Tuning an antibody against a DUF6824 domain

The target is a DUF6824 domain-containing protein from Skeletonema marinoi, possibly just one domain of it. The binder is an antibody Fv, numbered sequentially along each chain. All structures and binding changes here are computational predictions, not experimental observations.

Target sequence: MPPPTPIHPPFDNTVDVILRGESGYNVQRSAGNVTFRDVCITLRTSVKAKRLNEDKKKKMCREVMKAITCEGGRFVEYNGTNYVELLDDVALPIIFNQED

Starting design: VH: EVQLQESGPSLVKPSQTLSLTCSVTGDSETNGYWSWIRKFPGNKLEYMGYITLGGRTNYHPSLKSRISITRDTSKNQHYLQLSSVTTEDTATYYCANRSLDYWGEGTLVTVSA VL: DIVLTQSPATLSVTPGDSVSLSCRASQSVDFLLHWYQQKSHESPRLLIKYASQLFSGIPSRFSGSGSGTDFTLSINSVETEDFGMYFCQQSYERPKTFGGGTKLEIK

Predicted starting complex, target first:
């Protein structure tokens, strides 16, 4: 497999979301991550009383991703050197597991 | 807490460039995504575009040939330029943050001969 | 562009009435629909984000519901400070668009 390519344009914590990796950014205050958590909380609250099957959980995770990408944000990881964009098929499972 | 204030001329002649400044005060460590919105006579709102901390911009397609949003991070200011204005550009102009929960007071710009 | 159609255009009520304002999208916007209030001579004020989440500091008499194409803003027991314009706004697809507004006025 080819090595991951650093994101371009460069990482921007006001729009991009760090899903994995210990970066130097305070993700609790970074606007991208704040927005991501706000969307997750909103969706979790709106469907809390309903049973969710795997297909509905996946749809909800795609809606979370849409909320970020429509604003120009990307889902990334920090590998210790670079920020690397996570493709949908990698990012979706990570978001899905965080929704528990 | 973030506070935004628009400034610039209130009267612009047709064919000129409208230039506005948004000054930002308050905690801006994570802020850097700024929007411009305008409200026409008759209460029609239009989202004009944004600029991010990294300098990425996105503009309403109908304005793309005439609009420029820029910033000066050292001054905590960002700017709107709209070229070749007509009377149809008469509106109240607002700057706002990413989630549109912080808005400036707005500034009325009249385009008139 | 996604068109948001708000109805009614004007709603005349007496303080204490409960009301519902409609926003209909030309295509699905999932839950990415937000509600704003704008009183005369003021800037817009965020009320509801993501269809149903009450924004901090907004009175609990305001609520939002809906998803996809049909959305409702409800005000339980209208107060005199609630009169003004109400707009919906979608962030599903660029460009972001606003509805035409509903004017809530005293009967």
């Amino acid at each position: 497999m080819p090595p991951p390519t650093p994101i371009h344009p460069p990482f921007d914590n006001t729009v991009d979301v760090i899903l994995r990796g210990e970066s130097g950014y305070n993700v609790q205050r970074s606007a991208g991550n704040v927005t991501f958590r706000d969307v997750c909380i909103t969706l979790r609250t709106s469907v809390k009383a309903k049973r969710l099957n795997e297909d509905k959980k996946k749809k909800m995770c795609r809606e979370v991703m849409k909320a970020i990408t429509c604003e120009g944000g990307r889902f990334v990881e920090y590998n210790g050197t670079n920020y690397v964009e996570l493709l949908d098929d990698v990012a979706l499972p990570i978001i899905f597991n965080q929704e528990d | 807490e973030v506070q935004l204030q628009e400034s610039g001329p209130s009267l612009v002649k047709p064919s000129q460039t409208l230039s506005l400044t948004c000054s930002v005060t308050g905690d801006s460590e994570t802020n850097g995504y700024w929007s411009w919105i305008r409200k026409f006579p008759g209460n029609k709102l239009e989202y004009m575009g944004y600029i991010t901390l990294g300098g990425r911009t996105n503009y309403h397609p109908s304005l793309k040939s005439r609009i420029s949003i820029t910033r000066d991070t050292s001054k905590n200011q960002h700017y709107l330029q709209l070229s070749s204005v007509t009377t149809e550009d008469t509106a109240t102009y607002y700057c706002a943050n990413r989630s549109l929960d912080y808005w400036g007071e707005g500034t009325l710009v009249t385009v008139s001969a | 562009d996604i068109v948001l159609t708000q109805s009614p255009a004007t709603l005349s009520v007496t303080p204490g009435d409960s009301v519902s304002l409609s926003c209909r999208a030309s295509q699905s916007v999932d839950f990415l629909l937000h509600w704003y209030q704008q009183k005369s001579h003021e800037s817009p004020r965020l009320l509801i984000k993501y269809a149903s989440q009450l924004f901090s500091g907004i009175p609990s008499r305001f609520s939002g519901s809906g998803s996809g194409t049909d959305f409702t803003l409800s005000i339980n027991s209208v107060e005199t400070e609630d009169f003004g314009m109400y707009f919906c706004q979608q962030s599903y697809e660029r460009p972001k668009t606003f509805g035409g507004g509903t004017k809530l006025e005293i009967k």

The heavy chain sits mainly on a target loop. Heavy T52 and G54 hydrogen-bond to target D12, heavy L53 rests on target T14, and heavy R56 forms a salt bridge with target D16. The light chain covers a helical surface, with light Y50 on target V39 and T42, and light L32 on target K66 and A67. Light K49 pairs with target D38, and light K96 with target E71. Each step is compared with the parent, the best design so far.

Step 1. Heavy G32M is predicted to weaken binding. The glycine, in CDR-H1, only grazes target T14. Methionine adds a long, flexible side chain, but the variant has no reliable modelled pose, so the contacts cannot explain the loss. The starting design remains the parent.

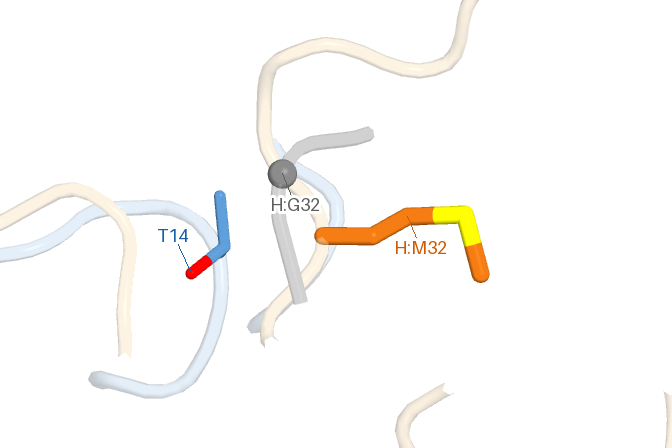
Heavy G32M beside target T14, with the old side chain in gray, the new one in orange and target residues in blue. The close-ups each come from a single predicted structure, whose polar contacts are dashed; the description keeps to bonds found in a majority of the models.

Step 2. With light L32Q + Y50N, predicted binding is much weaker. In the parent, light L32 in CDR-L1 lies against target K66 and A67, and light Y50 in CDR-L2 covers target V39 and T42. The variant cannot be placed with confidence. Polar amides are plausibly poor replacements on these largely nonpolar contacts, though either substitution could be responsible. Both are dropped.

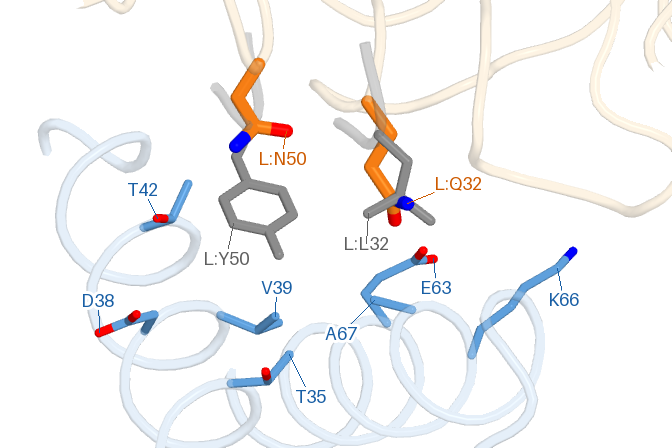
Light L32Q + Y50N with target T35, D38, V39, T42, E63, K66 and A67.

Step 3. Light K49N + Y92W brings a large predicted loss. Asparagine removes the charge that framework residue light K49 offers to target D38, while tryptophan enlarges the CDR-L3 ring resting on target K66. A broken salt bridge or crowding could each matter, but no dependable pose emerges to tell them apart. The parent stays.

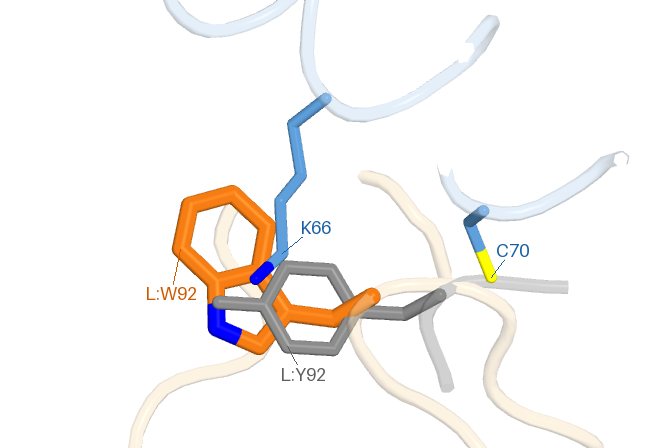
Light Y92W with target K66 and C70.

Step 4. Heavy L53G outperforms the parent in silico. The leucine in CDR-H2 presses against target T14, whereas the glycine hydrogen-bonds to that residue through its own backbone. Removing the side chain probably lets the two loops settle into a better polar fit. This variant becomes the parent.

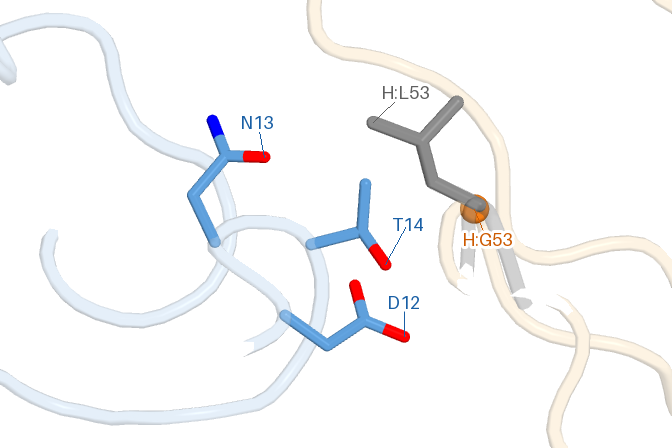
Heavy L53G beside target D12, N13 and T14.

Step 5. Heavy E29Y + G53V underperforms in silico. Heavy E29 in CDR-H1 has a salt bridge with target R29, and the tyrosine finds no lasting partner. Valine at heavy 53 gives up the backbone bond to target T14 and merely brushes target D12. Heavy R98 also stops packing against target E71. Both substitutions remove a polar interaction, so either may contribute, and neither is kept.

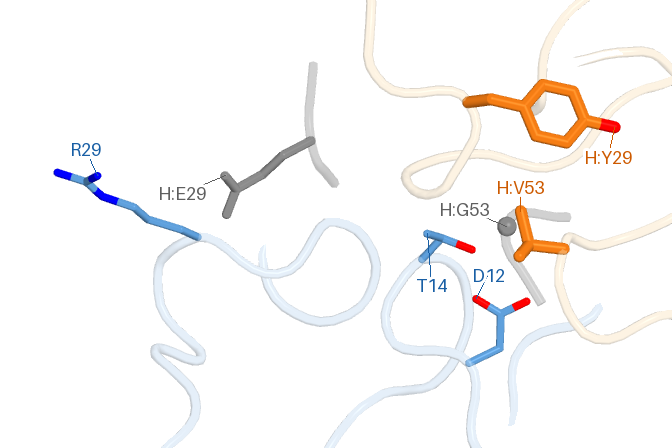
Heavy E29Y + G53V with target D12, T14 and R29.

Step 6. Heavy G32F + light R94T leaves predicted binding about the same. The phenylalanine only skims target T14, as glycine does. In CDR-L3, light R94 has faint contact with target T69, C70 and G72, which threonine reduces to C70 alone. The tolerated ring suggests that bulk alone does not explain the methionine result in step 1. The parent is unchanged.

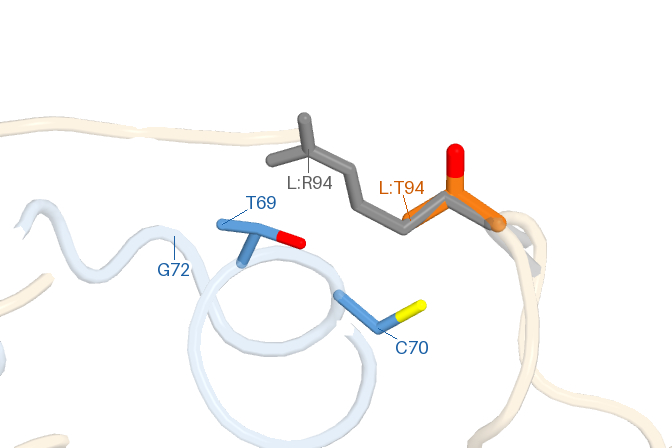
Light R94T with target T69, C70 and G72.

Step 7. Heavy R98P + light D30G is predicted to strengthen binding. The CDR-H3 arginine bonds to the backbone of target T14 and packs against target T35 and E71, while proline retains just a slight touch on E71. In CDR-L1, glycine removes a negative charge lying close to the equally negative target E63. Elsewhere, light E93 gains a salt bridge with target K66, and light K96 settles against target C70. Relieved repulsion is a plausible cause, as is a stiffer CDR-H3, but the effects cannot be separated. Both substitutions carry forward.

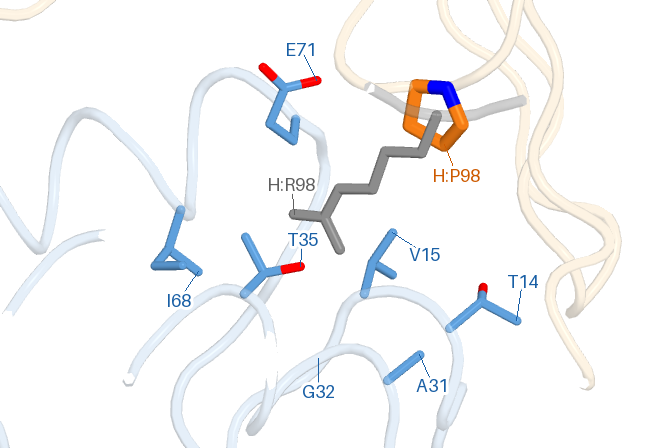
Heavy R98P with target T14, V15, A31, G32, T35, I68 and E71.

Step 8. After light G30L, predicted binding is far weaker. Leucine packs against target E63, which glycine hardly reaches, but light L32 loses its packing on target K66 and light K96 its packing on target C70. A side chain here seems to disturb more useful contacts nearby, and it sets a greasy group against a charged one. The parent keeps its glycine.

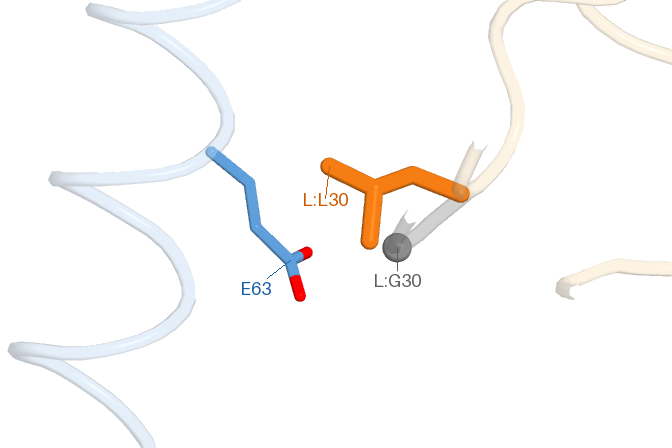
Light G30L beside target E63.

Step 9. Heavy G32H + light S91M gives a predicted gain. The histidine lightly touches target T14 and A31. The methionine, in CDR-L3, stays in loose contact with target K66, A67 and C70, much like the serine, but no longer reaches E71. Heavy N31 now packs against target T14, and light Q53 bonds to the backbone of target D38. Meanwhile, heavy Y33 loses a bond to the backbone of target E71, and light E93 loses its salt bridge. The benefit may come from a small resettling of the interface, with neither substitution clearly responsible. The pair joins the parent.

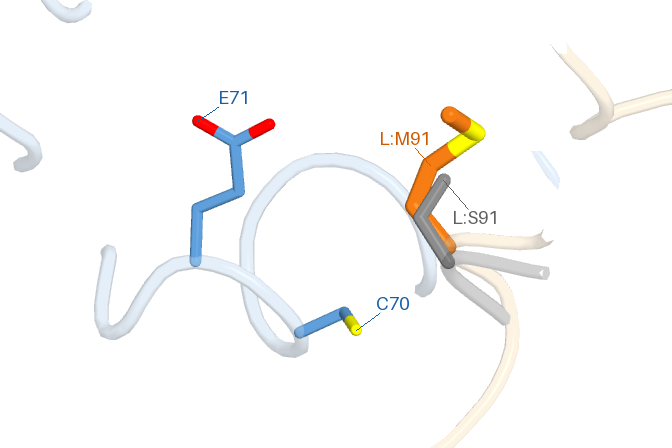
Light S91M with target C70 and E71.

Step 10. Light F31V + L32I underperforms badly in silico. By now the CDR-L1 phenylalanine spans target V39, T42, M60, E63 and V64, while valine packs only against target L43. Isoleucine keeps target A67 but trades K66 for L43. Light E93 regains its salt bridge, yet heavy N31, heavy Y33 and light Y50 all lose packing. These beta-branched side chains probably fit the helical surface less well, although their individual effects are unknown. Neither is retained.

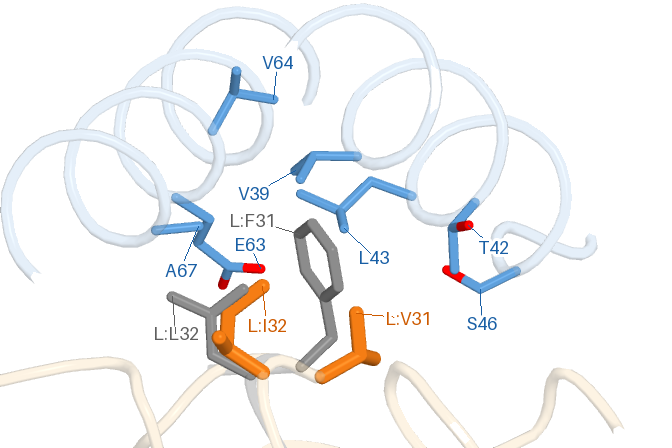
Light F31V + L32I with target V39, T42, L43, S46, E63, V64 and A67.

Step 11. For heavy T30S + Y33S, predicted binding is essentially unchanged. In CDR-H1, the threonine bonds to the backbone of target R29 and rests on target A31, while the tyrosine covers target V15 and hydrogen-bonds to target E71. Both serines make only glancing contacts with the target loop, and heavy N31 slips off target T14. The contacts do not explain why so much can go at so little cost. The parent stands.

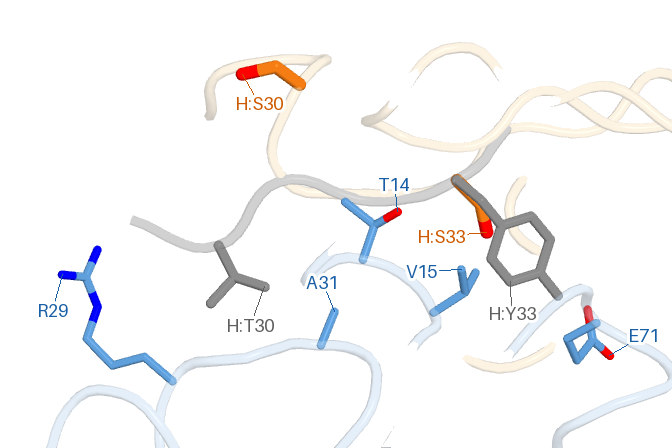
Heavy T30S + Y33S with target T14, V15, R29, A31 and E71.

Step 12. Heavy N31Y + light F31Y performs on a par with the parent in silico. The heavy tyrosine only brushes target T14 and A31, where asparagine packs against T14. The light tyrosine moves to target L43, S46 and V47, and its backbone bonds to target E63. Light L32 and Y50 also reach target L43, and Y50 bonds to target S46, but Y50 leaves target D38 and V39 and light Q53 loses its bond to D38. The light chain appears to exchange one set of contacts for a comparable one. The pair is not adopted.

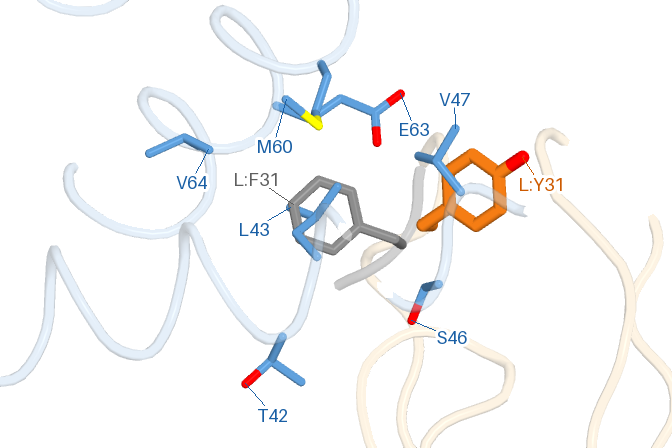
Light F31Y with target T42, L43, S46, V47, M60, E63 and V64.

Step 13. Light G30S is predicted to weaken binding sharply. Serine packs against target E63 and hydrogen-bonds to it, where glycine scarcely makes contact. However, light F31 shifts from target T42 toward L43, heavy N31 loses its packing on target T14, and heavy Y50 its packing on target E71. Since a small polar residue suffers as leucine does, this position probably needs glycine's backbone freedom or the space it leaves. Glycine stays.

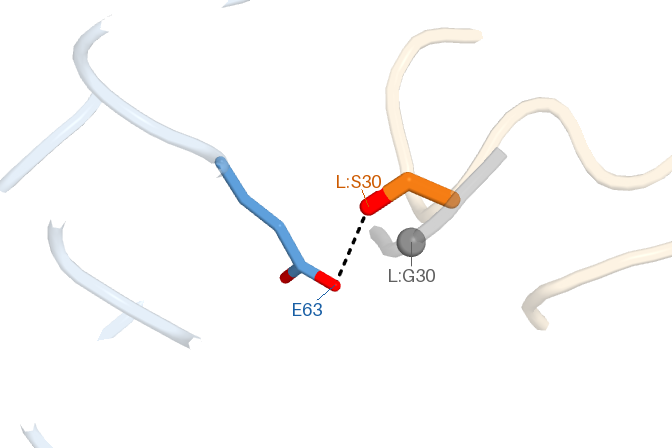
Light G30S beside target E63.

Step 14. Heavy G54A makes no clear difference to predicted binding. Alanine preserves the CDR-H2 backbone bond to target D12 and adds packing against it. Heavy E29 gains a backbone bond to target R29, while heavy N31 loses its packing on target T14. There seems to be room for a methyl group but little reward for it, and the parent is retained.

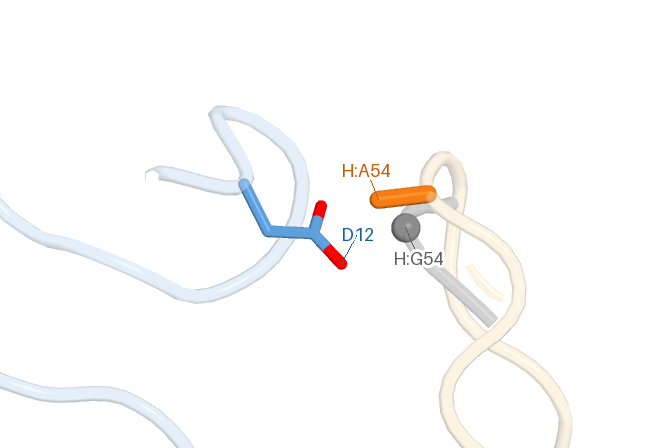
Heavy G54A beside target D12.

Step 15. Light R94Q is neutral in silico. Arginine packs against target C70 in the current parent, and glutamine does the same while adding a hydrogen bond to its backbone. Together with the threonine in step 6, this suggests that the position does not need a positive charge. The substitution is not carried forward.

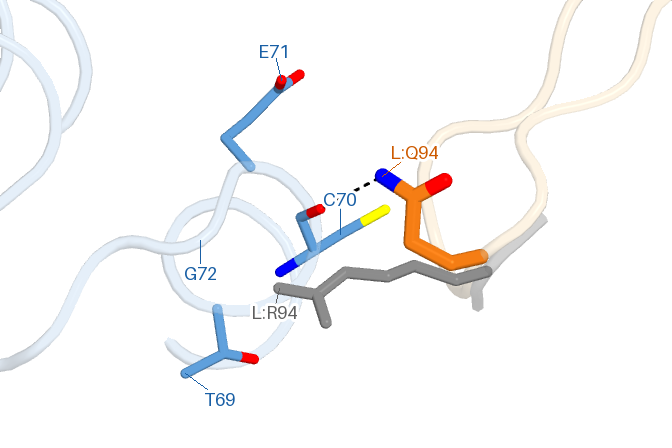
Light R94Q with target T69, C70, E71 and G72.

Step 16. With heavy N31S + R56S, predicted binding stays roughly level. Serine at heavy 31 reduces the packing on target T14 to a graze. Heavy R56, in CDR-H2, lies on target P9, forms salt bridges with target D12 and D16, and bonds to the backbone of target G72, whereas its replacement makes no stable contact. The arginine also sits near the positive target R74, so repulsion may offset some of its attraction. The parent is again unchanged.

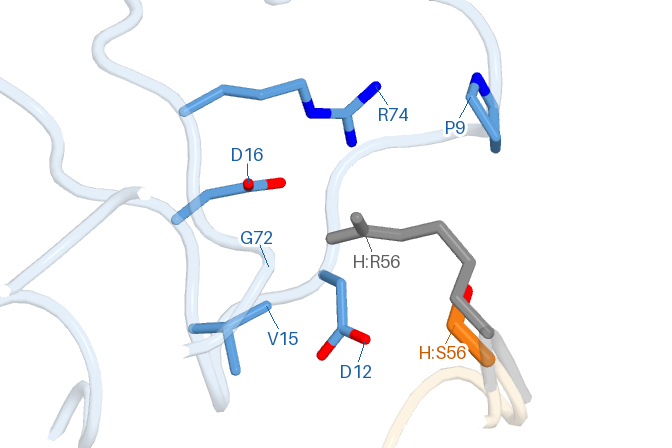
Heavy R56S with target P9, D12, V15, D16, G72 and R74.

The best design overall comes from step 9 and carries heavy G32H + L53G + R98P and light D30G + S91M. Its predicted binding is much stronger than that of the starting design, and its interface is modelled with confidence.

Final design: VH: EVQLQESGPSLVKPSQTLSLTCSVTGDSETNHYWSWIRKFPGNKLEYMGYITGGGRTNYHPSLKSRISITRDTSKNQHYLQLSSVTTEDTATYYCANPSLDYWGEGTLVTVSA VL: DIVLTQSPATLSVTPGDSVSLSCRASQSVGFLLHWYQQKSHESPRLLIKYASQLFSGIPSRFSGSGSGTDFTLSINSVETEDFGMYFCQQMYERPKTFGGGTKLEIK

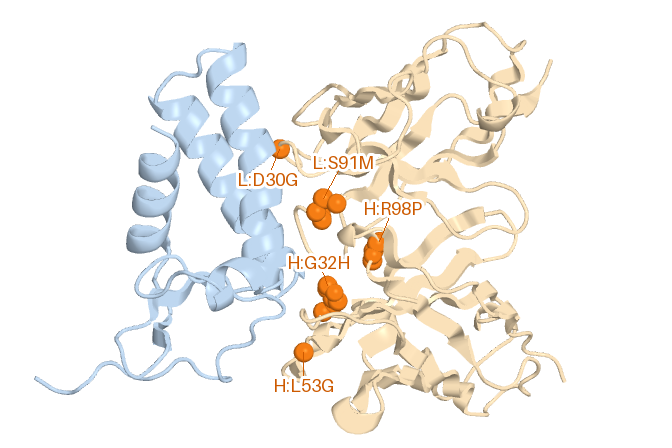
The whole final complex, with the target in pale blue, the binder in pale orange and side chains that differ from the start as orange spheres.

What does this target want from a binder? The predictions favor glycine at heavy 53, whose backbone meets target T14, alongside heavy T52 and a small residue at heavy 54 bonding to target D12. They also favor glycine at light 30, opposite target E63. Avoid even serine there, however attractive its hydrogen bond looks.

On the helical surface, the predictions favor an aromatic ring at light 31, leucine at light 32 and tyrosine at light 50, so avoid shrinking these or swapping them for polar amides. Light K49 and heavy E29 are worth keeping as charge partners for target D38 and R29, as is light Y92 against target K66, though all this evidence comes from paired substitutions. Light K96 pairs with target E71 in both the starting and final designs but is never varied.

Heavy P98, heavy H32 and light M91 belong to favored combinations without proven individual roles, while methionine at heavy 32 is disfavored. Heavy 30, 31, 33 and 56 and light 94 appear tolerant of change. In these predictions, keeping the loops well seated seems to matter more than adding any one contact.